# Substitutions in a nanobody against an HTH LytTR-type domain

The target is an HTH LytTR-type domain-containing protein from Bacteroidota.

Target sequence: MKKFNIFLPTKKGKFGTDLKHVLYFESLGDSDYMVLNNDEKIELLMDVDELEQMLWYHGFFRITKNYLINLESVQLIFPGNNPKIVLENGKEIFVPQNRRTELFKSLEVVYQMQETLC

Starting nanobody, numbered sequentially along the chain: EVQLVESGGGLVQPGGSLRLSCAASDYIFSNNAMGWYRQAPGKGREFVAAINIYAQTKYADSVKGRFTISRDNSKNTVYLQMNSLRAEDTAVYYCAAISIDSGRPDYWGQGTQVTVSS

Predicted structure:
């Protein structure tokens, strides 16, 4: 997928990463974190509301108030009465009913992109 | 070479509908969000709607619920379905390709006139 380097503010200065390595962002009350595919968890000086606006163009989806996920990091999808997704690092997130249709539409697009490239 | 070609503008009565189309090159369509902006006489260009490559959408508050943006990847075309049109929707409507790097339009069409008048 397309390479895109980003620099995010942290207490130790700006942290640079390629967005393809980012699995999700998480809000844990006092602080917001970036979680990478190597399981590094980096505390940010930005909140998930700000990140959602900045990263909308890059395929990040606000699944709950606490989680902004990289659509391309979704490994498994479990539909049904209590739908959930599983990210590349095994993180499980249950899908709120009001987010289900929009999320699954976007994941269908991601699947089609990956199938074309493969 | 980047070309965005709008069509579908015209004169319509209040309460009427129009569907705008914008065809783009395959490279532009696959690598950018696509959006619609409008400019009324004597005013600046204002955001109307956008859709990214993952089919996520966003709208200006003034058009939410009345306008629908969609994309057809097989035709490299983005659409703006405009329902319940009002006099204040009168403007030149521009298709734009929105850079993922900046979140700002890099490429514009020539525009299509929409006039809502009784």
């Amino acid at each position: 997928m397309k390479k895109f380097n980003i620099f995010l503010p942290t207490k130790k200065g700006k942290f640079g990463t390629d967005l393809k390595h980012v699995l999700y962002f998480e809000s844990l009350g006092d602080s917001d974190y970036m979680v990478l595919n190597n399981d590094e968890k980096i505390e940010l000086l930005m909140d998930v509301d700000e990140l959602e606006q900045m990263l909308w163009y890059h395929g990040f989806f606000r699944i709950t108030k606490n989680y902004l996920i990289n659509l391309e990091s979704v490994q498994l999808i479990f539909p049904g009465n209590n739908p959930k997704i599983v990210l590349e690092n095994g993180k499980e997130i249950f899908v709120p009913q009001n987010r289900r249709t929009e999320l699954f539409k976007s994941l269908e697009v991601v699947y089609q992109m990956q199938e074309t490239l493969c | 070479e980047v070309q965005l070609v709008e069509s579908g503008g015209g004169l319509v009565q209040p309460g009427g509908s129009l569907r705008l189309s914008c065809a783009a090159s395959d490279y532009i369509f696959s690598n950018n969000a696509m959006g619609w902006y409008r400019q009324a006489p004597g005013k600046g260009r204002e955001f109307v709607a956008a859709i990214n490559i993952y089919a996520q959408t966003k709208y200006a508050d003034s058009v939410k619920g009345r306008f629908t943006i969609s994309r057809d990847n097989s035709k490299n075309t983005v659409y703006l379905q405009m329902n319940s049109l009002r006099a204040e929707d009168t403007a030149v409507y521009y298709c734009a390709a929105i850079s993922i790097d900046s979140g700002r339009p890099d490429y514009w069409g020539q525009g299509t006139q929409v006039t809502v008048s009784s």

All structures and effects on binding described here are computed predictions, not laboratory measurements.

## Y54F, Q56S and I100G

In the nanobody's CDR2, Y54 lies against target G59, L71, V110 and M113 and hydrogen-bonds to E72, while Q56 bonds to the target's F60 backbone. In CDR3, I100 rests on target Y57. Replacing all three is predicted to weaken binding. F54 loses E72, S56 trades F60 for bonds to target W56 and E102, and G100 gives up Y57. Any of these could be responsible.

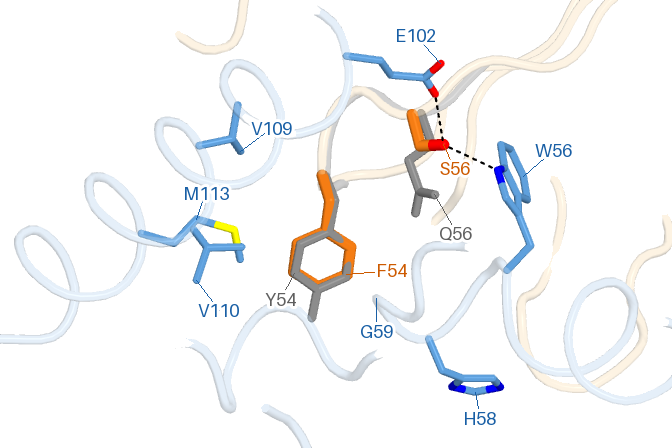
Y54F and Q56S near target W56, E102 and V110, with old side chains gray, new ones orange and target residues blue. Throughout, dashed lines are the polar contacts of just the one model drawn; the text counts only contacts that most of the models share.

## A33Y, Y54P and K58L

Binder A33, in CDR1, touches target Y57, Y54 covers the patch around target V110, and K58 lies along target W56 while hydrogen-bonding to Y57. Computed binding goes down sharply. The variant cannot be placed reliably, so there are no new contacts to read. Proline may distort CDR2, though its effect cannot be separated from the others.

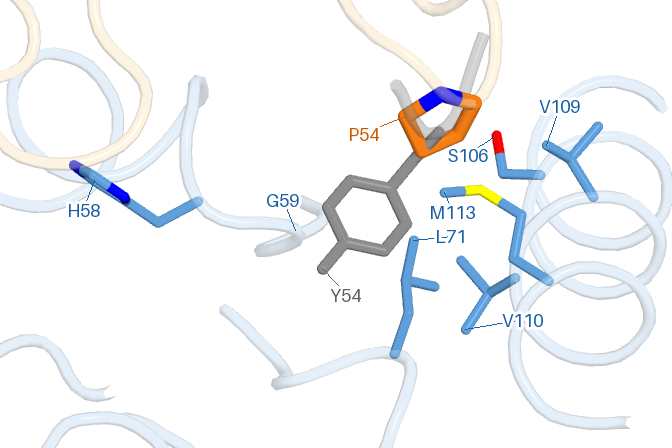
Y54P beside target G59, L71, S106 and V110.

## Q56R

Binder Q56 sits against target W56 and F61 and hydrogen-bonds to the F60 backbone. With arginine there, the variant comes out behind in the prediction. Its binding geometry is uncertain, but glutamine's neutral amide plausibly fits that stretch of backbone better than a longer, charged group.

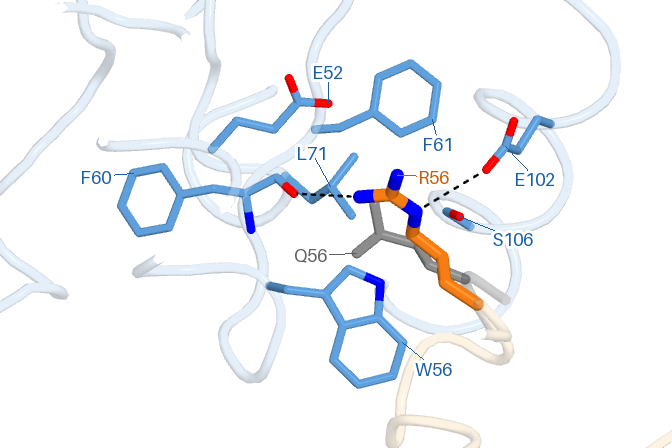
Q56R with target E52, W56, F60 and F61.

## Y54A, K58M and I100Y

These substitutions replace the binder's ring on target L71, V110 and M113, its lysine beside W56 and Y57, and its isoleucine on Y57. Predicted affinity decreases greatly, and no dependable arrangement of the complex emerges. Stripping a large ring from a hydrophobic patch is a likely cost, although the other changes may contribute.

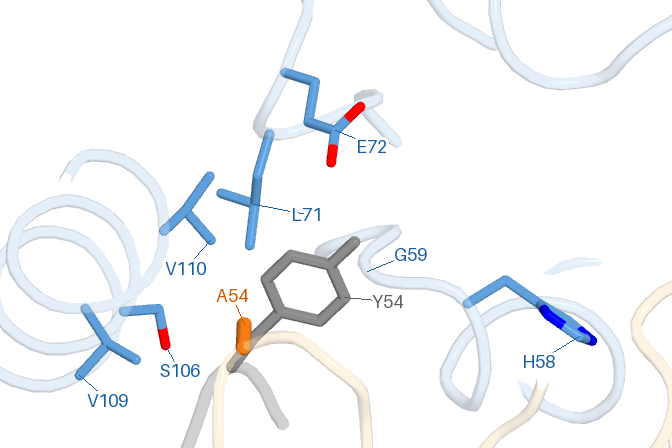
Y54A facing target G59, L71, E72 and V110.

## I100W, D101M and G103K

In CDR3, I100 contacts target Y57 and makes a backbone hydrogen bond to H58, D101 touches target F4, and G103 only grazes Y57. Computed binding is essentially unchanged, so the starting design remains the running best. W100 leans on Y57 and H58 without the backbone bond, and M101 finds no lasting partner. K103 lies along Y57 and bonds to the target's M54 backbone. Gains and losses may be cancelling.

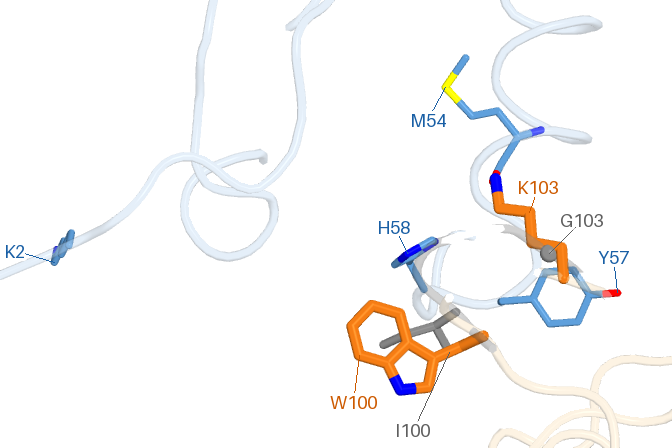
I100W and G103K around target M54, Y57 and H58.

## I100A

Binder I100, whose side chain meets target Y57 and whose backbone bonds to H58, is trimmed to alanine. This is predicted to strengthen binding, and the variant becomes the running best. Both interactions survive, so the contacts alone do not explain the gain. Perhaps a methyl group is enough here and is easier to accommodate than a branched side chain.

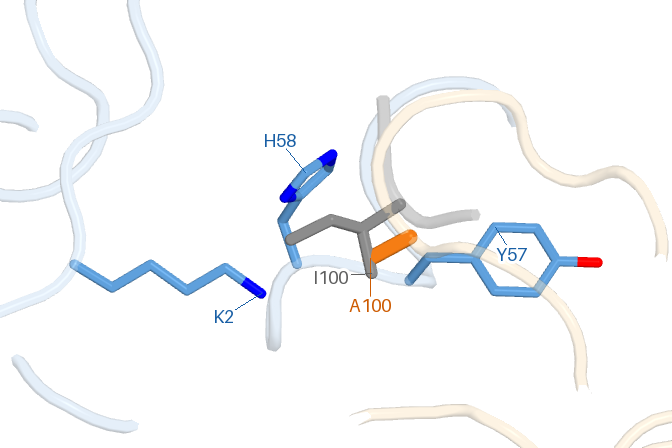
I100A next to target K2, Y57 and H58.

## I53F, Q56S and K58V

With A100 carried forward, three CDR2 residues change: I53, which touches target M113; Q56, which bonds to the target's F60 backbone; and K58, which flanks target W56. The variant falls far behind in the prediction and has no trustworthy placement. Shortening two side chains around W56 could leave that ring poorly covered, but the added bulk at 53 is also a suspect.

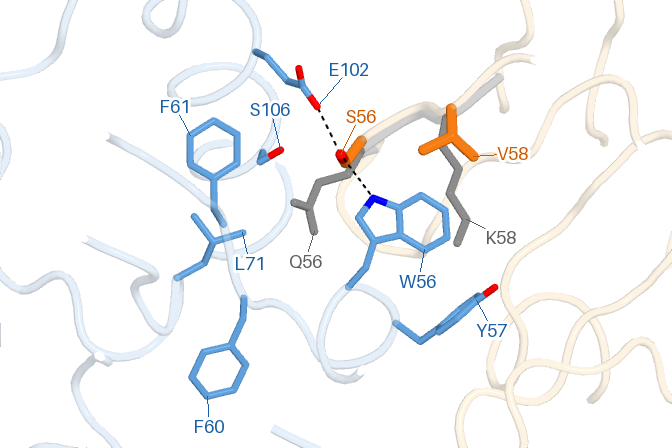
Q56S and K58V near target W56, Y57, F60 and F61.

## G103K

Binder G103 has no side chain and makes only glancing contact with target Y57. With lysine as the sole change, predicted affinity increases, and K103 joins A100 in the running best. It lies against Y57 and hydrogen-bonds to the target's M54 backbone, while binder K58 loses its bond to Y57. Lysine probably suits the site because its methylenes can cover a ring while its amino group reaches a carbonyl. Its earlier companions, W100 and M101, may have masked this benefit.

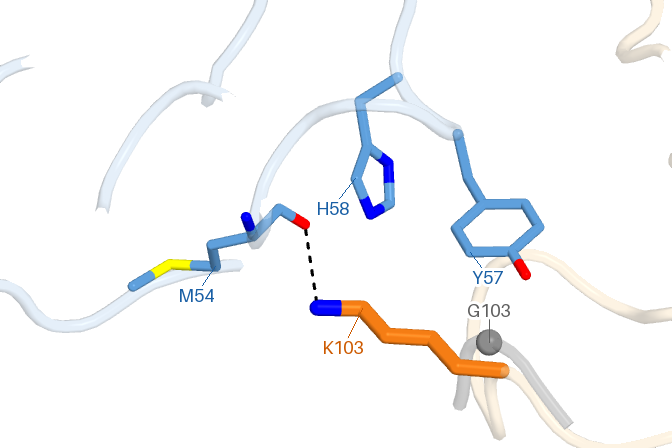
G103K alongside target M54, Y57 and H58.

## I98T

Binder I98 is another CDR3 residue bordering target Y57. Threonine leaves computed binding about where it was, and the running best keeps isoleucine. T98 still touches Y57, suggesting that a smaller, more polar β-branched residue can do the same job.

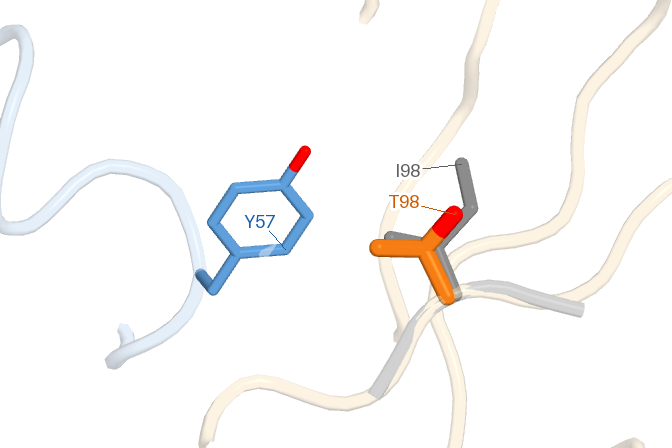
I98T beside target Y57.

## Y54F, I98E and K103Y

Binder Y54 hydrogen-bonds to target E72, I98 touches target Y57, and K103 spans Y57 and the target's M54 backbone. Together, the substitutions are predicted to weaken binding. F54 stays on the hydrophobic patch without the E72 bond, E98 gains a hydrogen bond to Y57, and Y103 touches M54 and Y57 but lacks the backbone bond. The lost bonds or the cost of partly burying a carboxylate could explain the result.

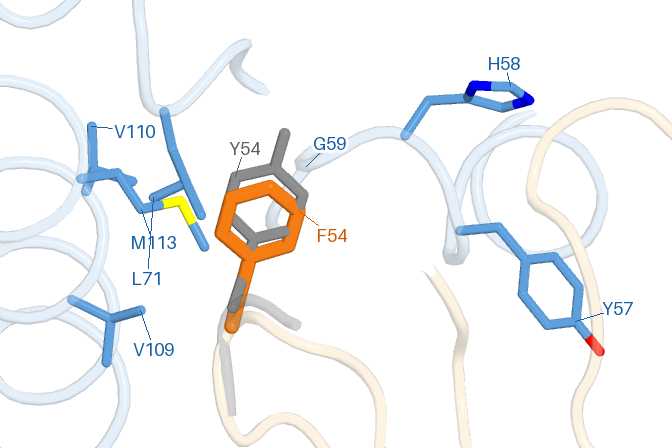
Y54F among target H58, G59, V110 and M113.

## A50I, I98T and S102T

Binder A50 scarcely reaches target W56, I98 contacts target Y57, and S102 has no consistent partner. Computed binding goes up, and all three substitutions enter the running best. I50 now meets both W56 and Y57, T98 keeps Y57, and T102 remains unengaged. Filling space beside two aromatic rings is the likeliest explanation, especially as I98T alone was neutral, but A50I is not isolated. Binder Y54 also loses its bond to target E72, which suggests that bond is dispensable.

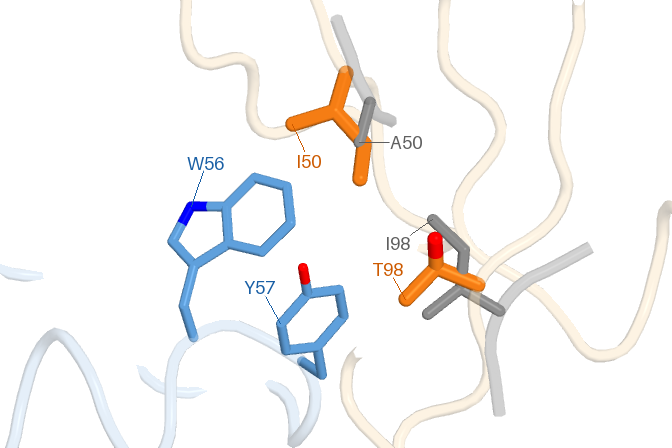
A50I and I98T with target W56 and Y57.

## Q56T

Binder Q56 still touches target W56 and F61 and bonds to the F60 backbone. On changing it to threonine, predicted affinity decreases. T56 keeps both aromatic contacts but bonds to target S106 instead, and the backbone of binder T57 picks up target E102. These new bonds apparently do not make up for the one to F60, which threonine is probably too short to reach.

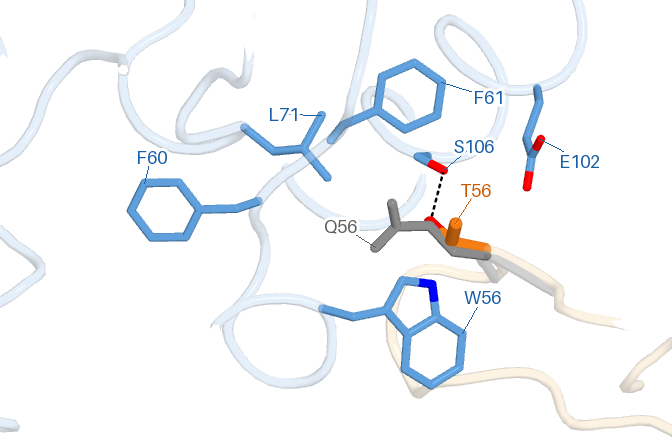
Q56T near target W56, F60, E102 and S106.

## N52Y

Binder N52 nestles against target W56 and hydrogen-bonds to its backbone. Tyrosine is predicted to weaken binding severely. The resulting complex is too uncertain to interpret, but a bulky ring probably cannot fit where the small amide approaches the target's main chain.

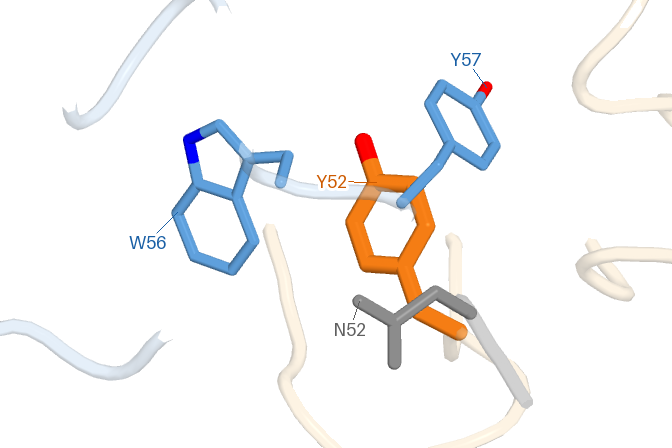
N52Y beside target W56 and Y57.

## I53F, Y54F and Q56R

Binder I53 touches target M113, Y54 fills the adjoining hydrophobic patch, and Q56 holds the target's F60 backbone. Computed binding drops steeply. F53 reaches target V109 as well as M113, F54 loses M113, and R56 forms a salt bridge with target E52 while abandoning F60 and F61. Binder A55 also leaves target K105. A new salt bridge seems insufficient to offset this rearrangement of CDR2 contacts.

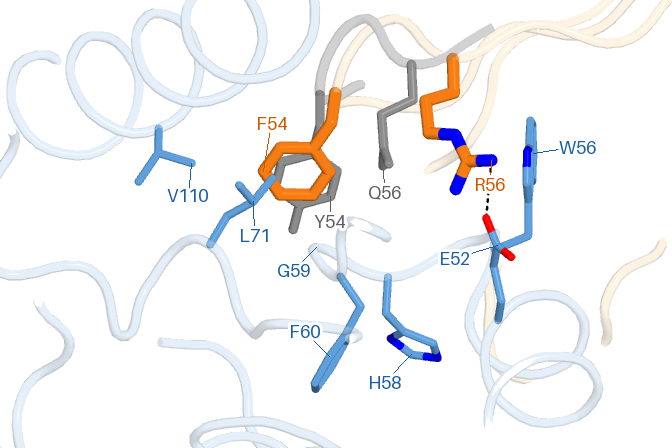
Y54F and Q56R with target E52, W56, F60 and V110.

## A100P

In the running best, A100 touches target Y57, though its earlier backbone bond to H58 is no longer evident. Proline comes out about level in the prediction and is not carried forward. It retains the Y57 contact, so its compact ring seems an adequate substitute for the methyl group.

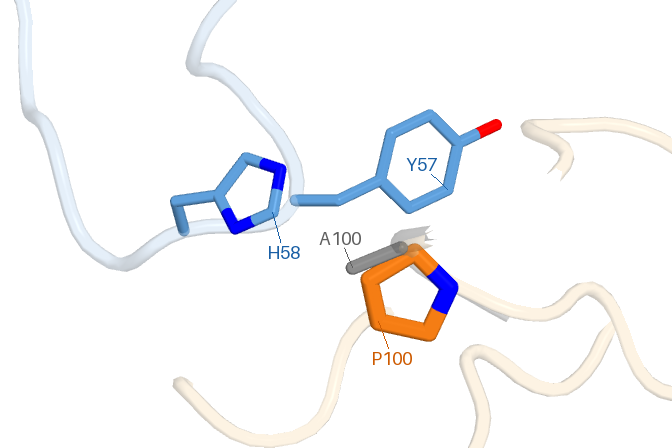
A100P next to target Y57 and H58.

## A100G

Glycine removes the methyl group that binder A100 presents to target Y57. Predicted affinity decreases substantially. G100 hardly reaches Y57, and binder K103 loses its bond to the target's M54 backbone. Less packing and more backbone freedom may together unsettle CDR3, which would explain an effect three residues away.

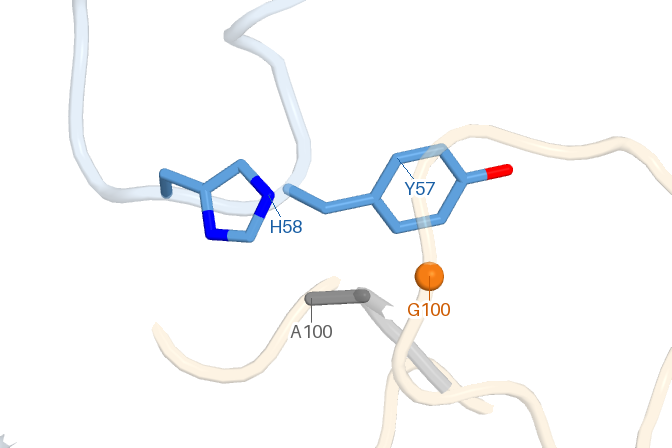
A100G next to target Y57 and H58.

## N52Y, T57F and K58Y

Three aromatic rings enter CDR2, where N52 bonds to the target's W56 backbone, T57 brushes target W56 and E102, and K58 lies along W56. The variant comes out far behind in the prediction, without a credible binding arrangement. Crowding is a plausible cause. N52Y is very costly alone, so little can be concluded about the other two substitutions.

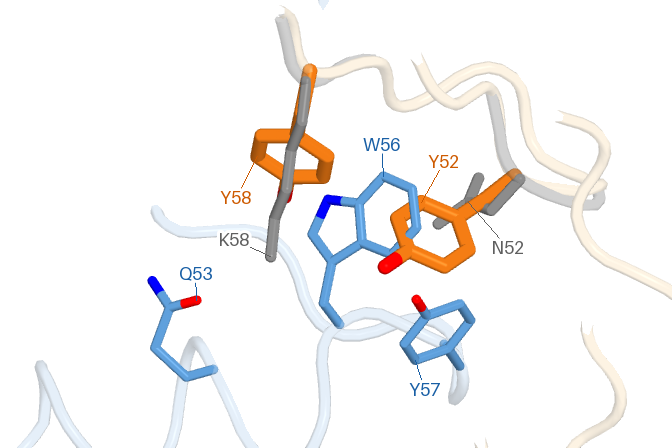
K58Y and N52Y, laid onto the earlier design's pose, near target Q53, W56 and Y57.

## I50N, Y54P and D101E

Binder I50 contacts target W56 and Y57, Y54 covers the patch around target V110 with its backbone bonded to S106, and D101 only skims target K2 and F4. Computed binding goes down by a wide margin, and the nanobody's position is unresolved. A polar amide at 50 and a proline at 54 could each disrupt hydrophobic packing, but the blame cannot be apportioned.

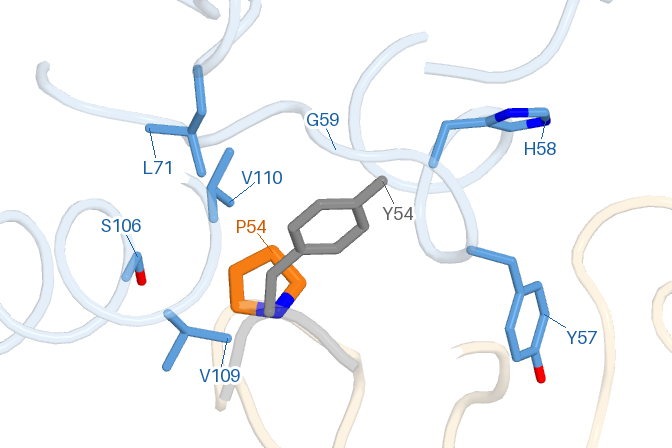
Y54P among target H58, G59, L71, S106 and V110.

## The best design and what the predictions favor

The overall best carries A50I, I98T, I100A, S102T and G103K. It comes out far ahead of the starting nanobody in the prediction, with a confidently modelled interface.

Final sequence: EVQLVESGGGLVQPGGSLRLSCAASDYIFSNNAMGWYRQAPGKGREFVAIINIYAQTKYADSVKGRFTISRDNSKNTVYLQMNSLRAEDTAVYYCAATSADTKRPDYWGQGTQVTVSS

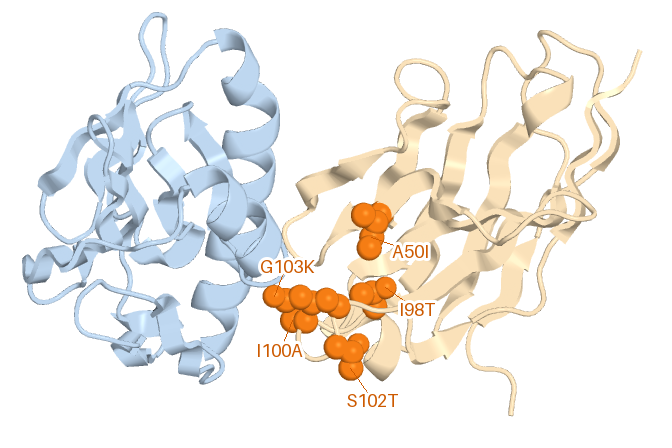
The whole final complex, with the target pale blue, the binder pale orange and the side chains that differ from the start as orange spheres.

The predictions favor a binder that closely surrounds target W56 and Y57. Binder I50 spans both rings, K58 flanks W56, and A33 and either threonine or isoleucine at 98 border Y57. Position 100 does best with a compact side chain, alanine or proline.

They also favor polar side chains of suitable length to reach the target's backbone: binder N52 to W56, Q56 to F60, and K103 to M54. On the patch formed by target L71, V110 and M113, the favored design retains the aromatic Y54, with I53 on M113 and A55 against target K105. Every variant replacing Y54 fares worse, although always alongside other substitutions.

The changes to avoid, as modelled, are a bulky ring at binder position 52, arginine or threonine at 56, and glycine at 100, with proline or alanine at 54 also suspect. Variants that exchange Q56's bond to the target backbone for other hydrogen bonds or a salt bridge consistently lose predicted affinity.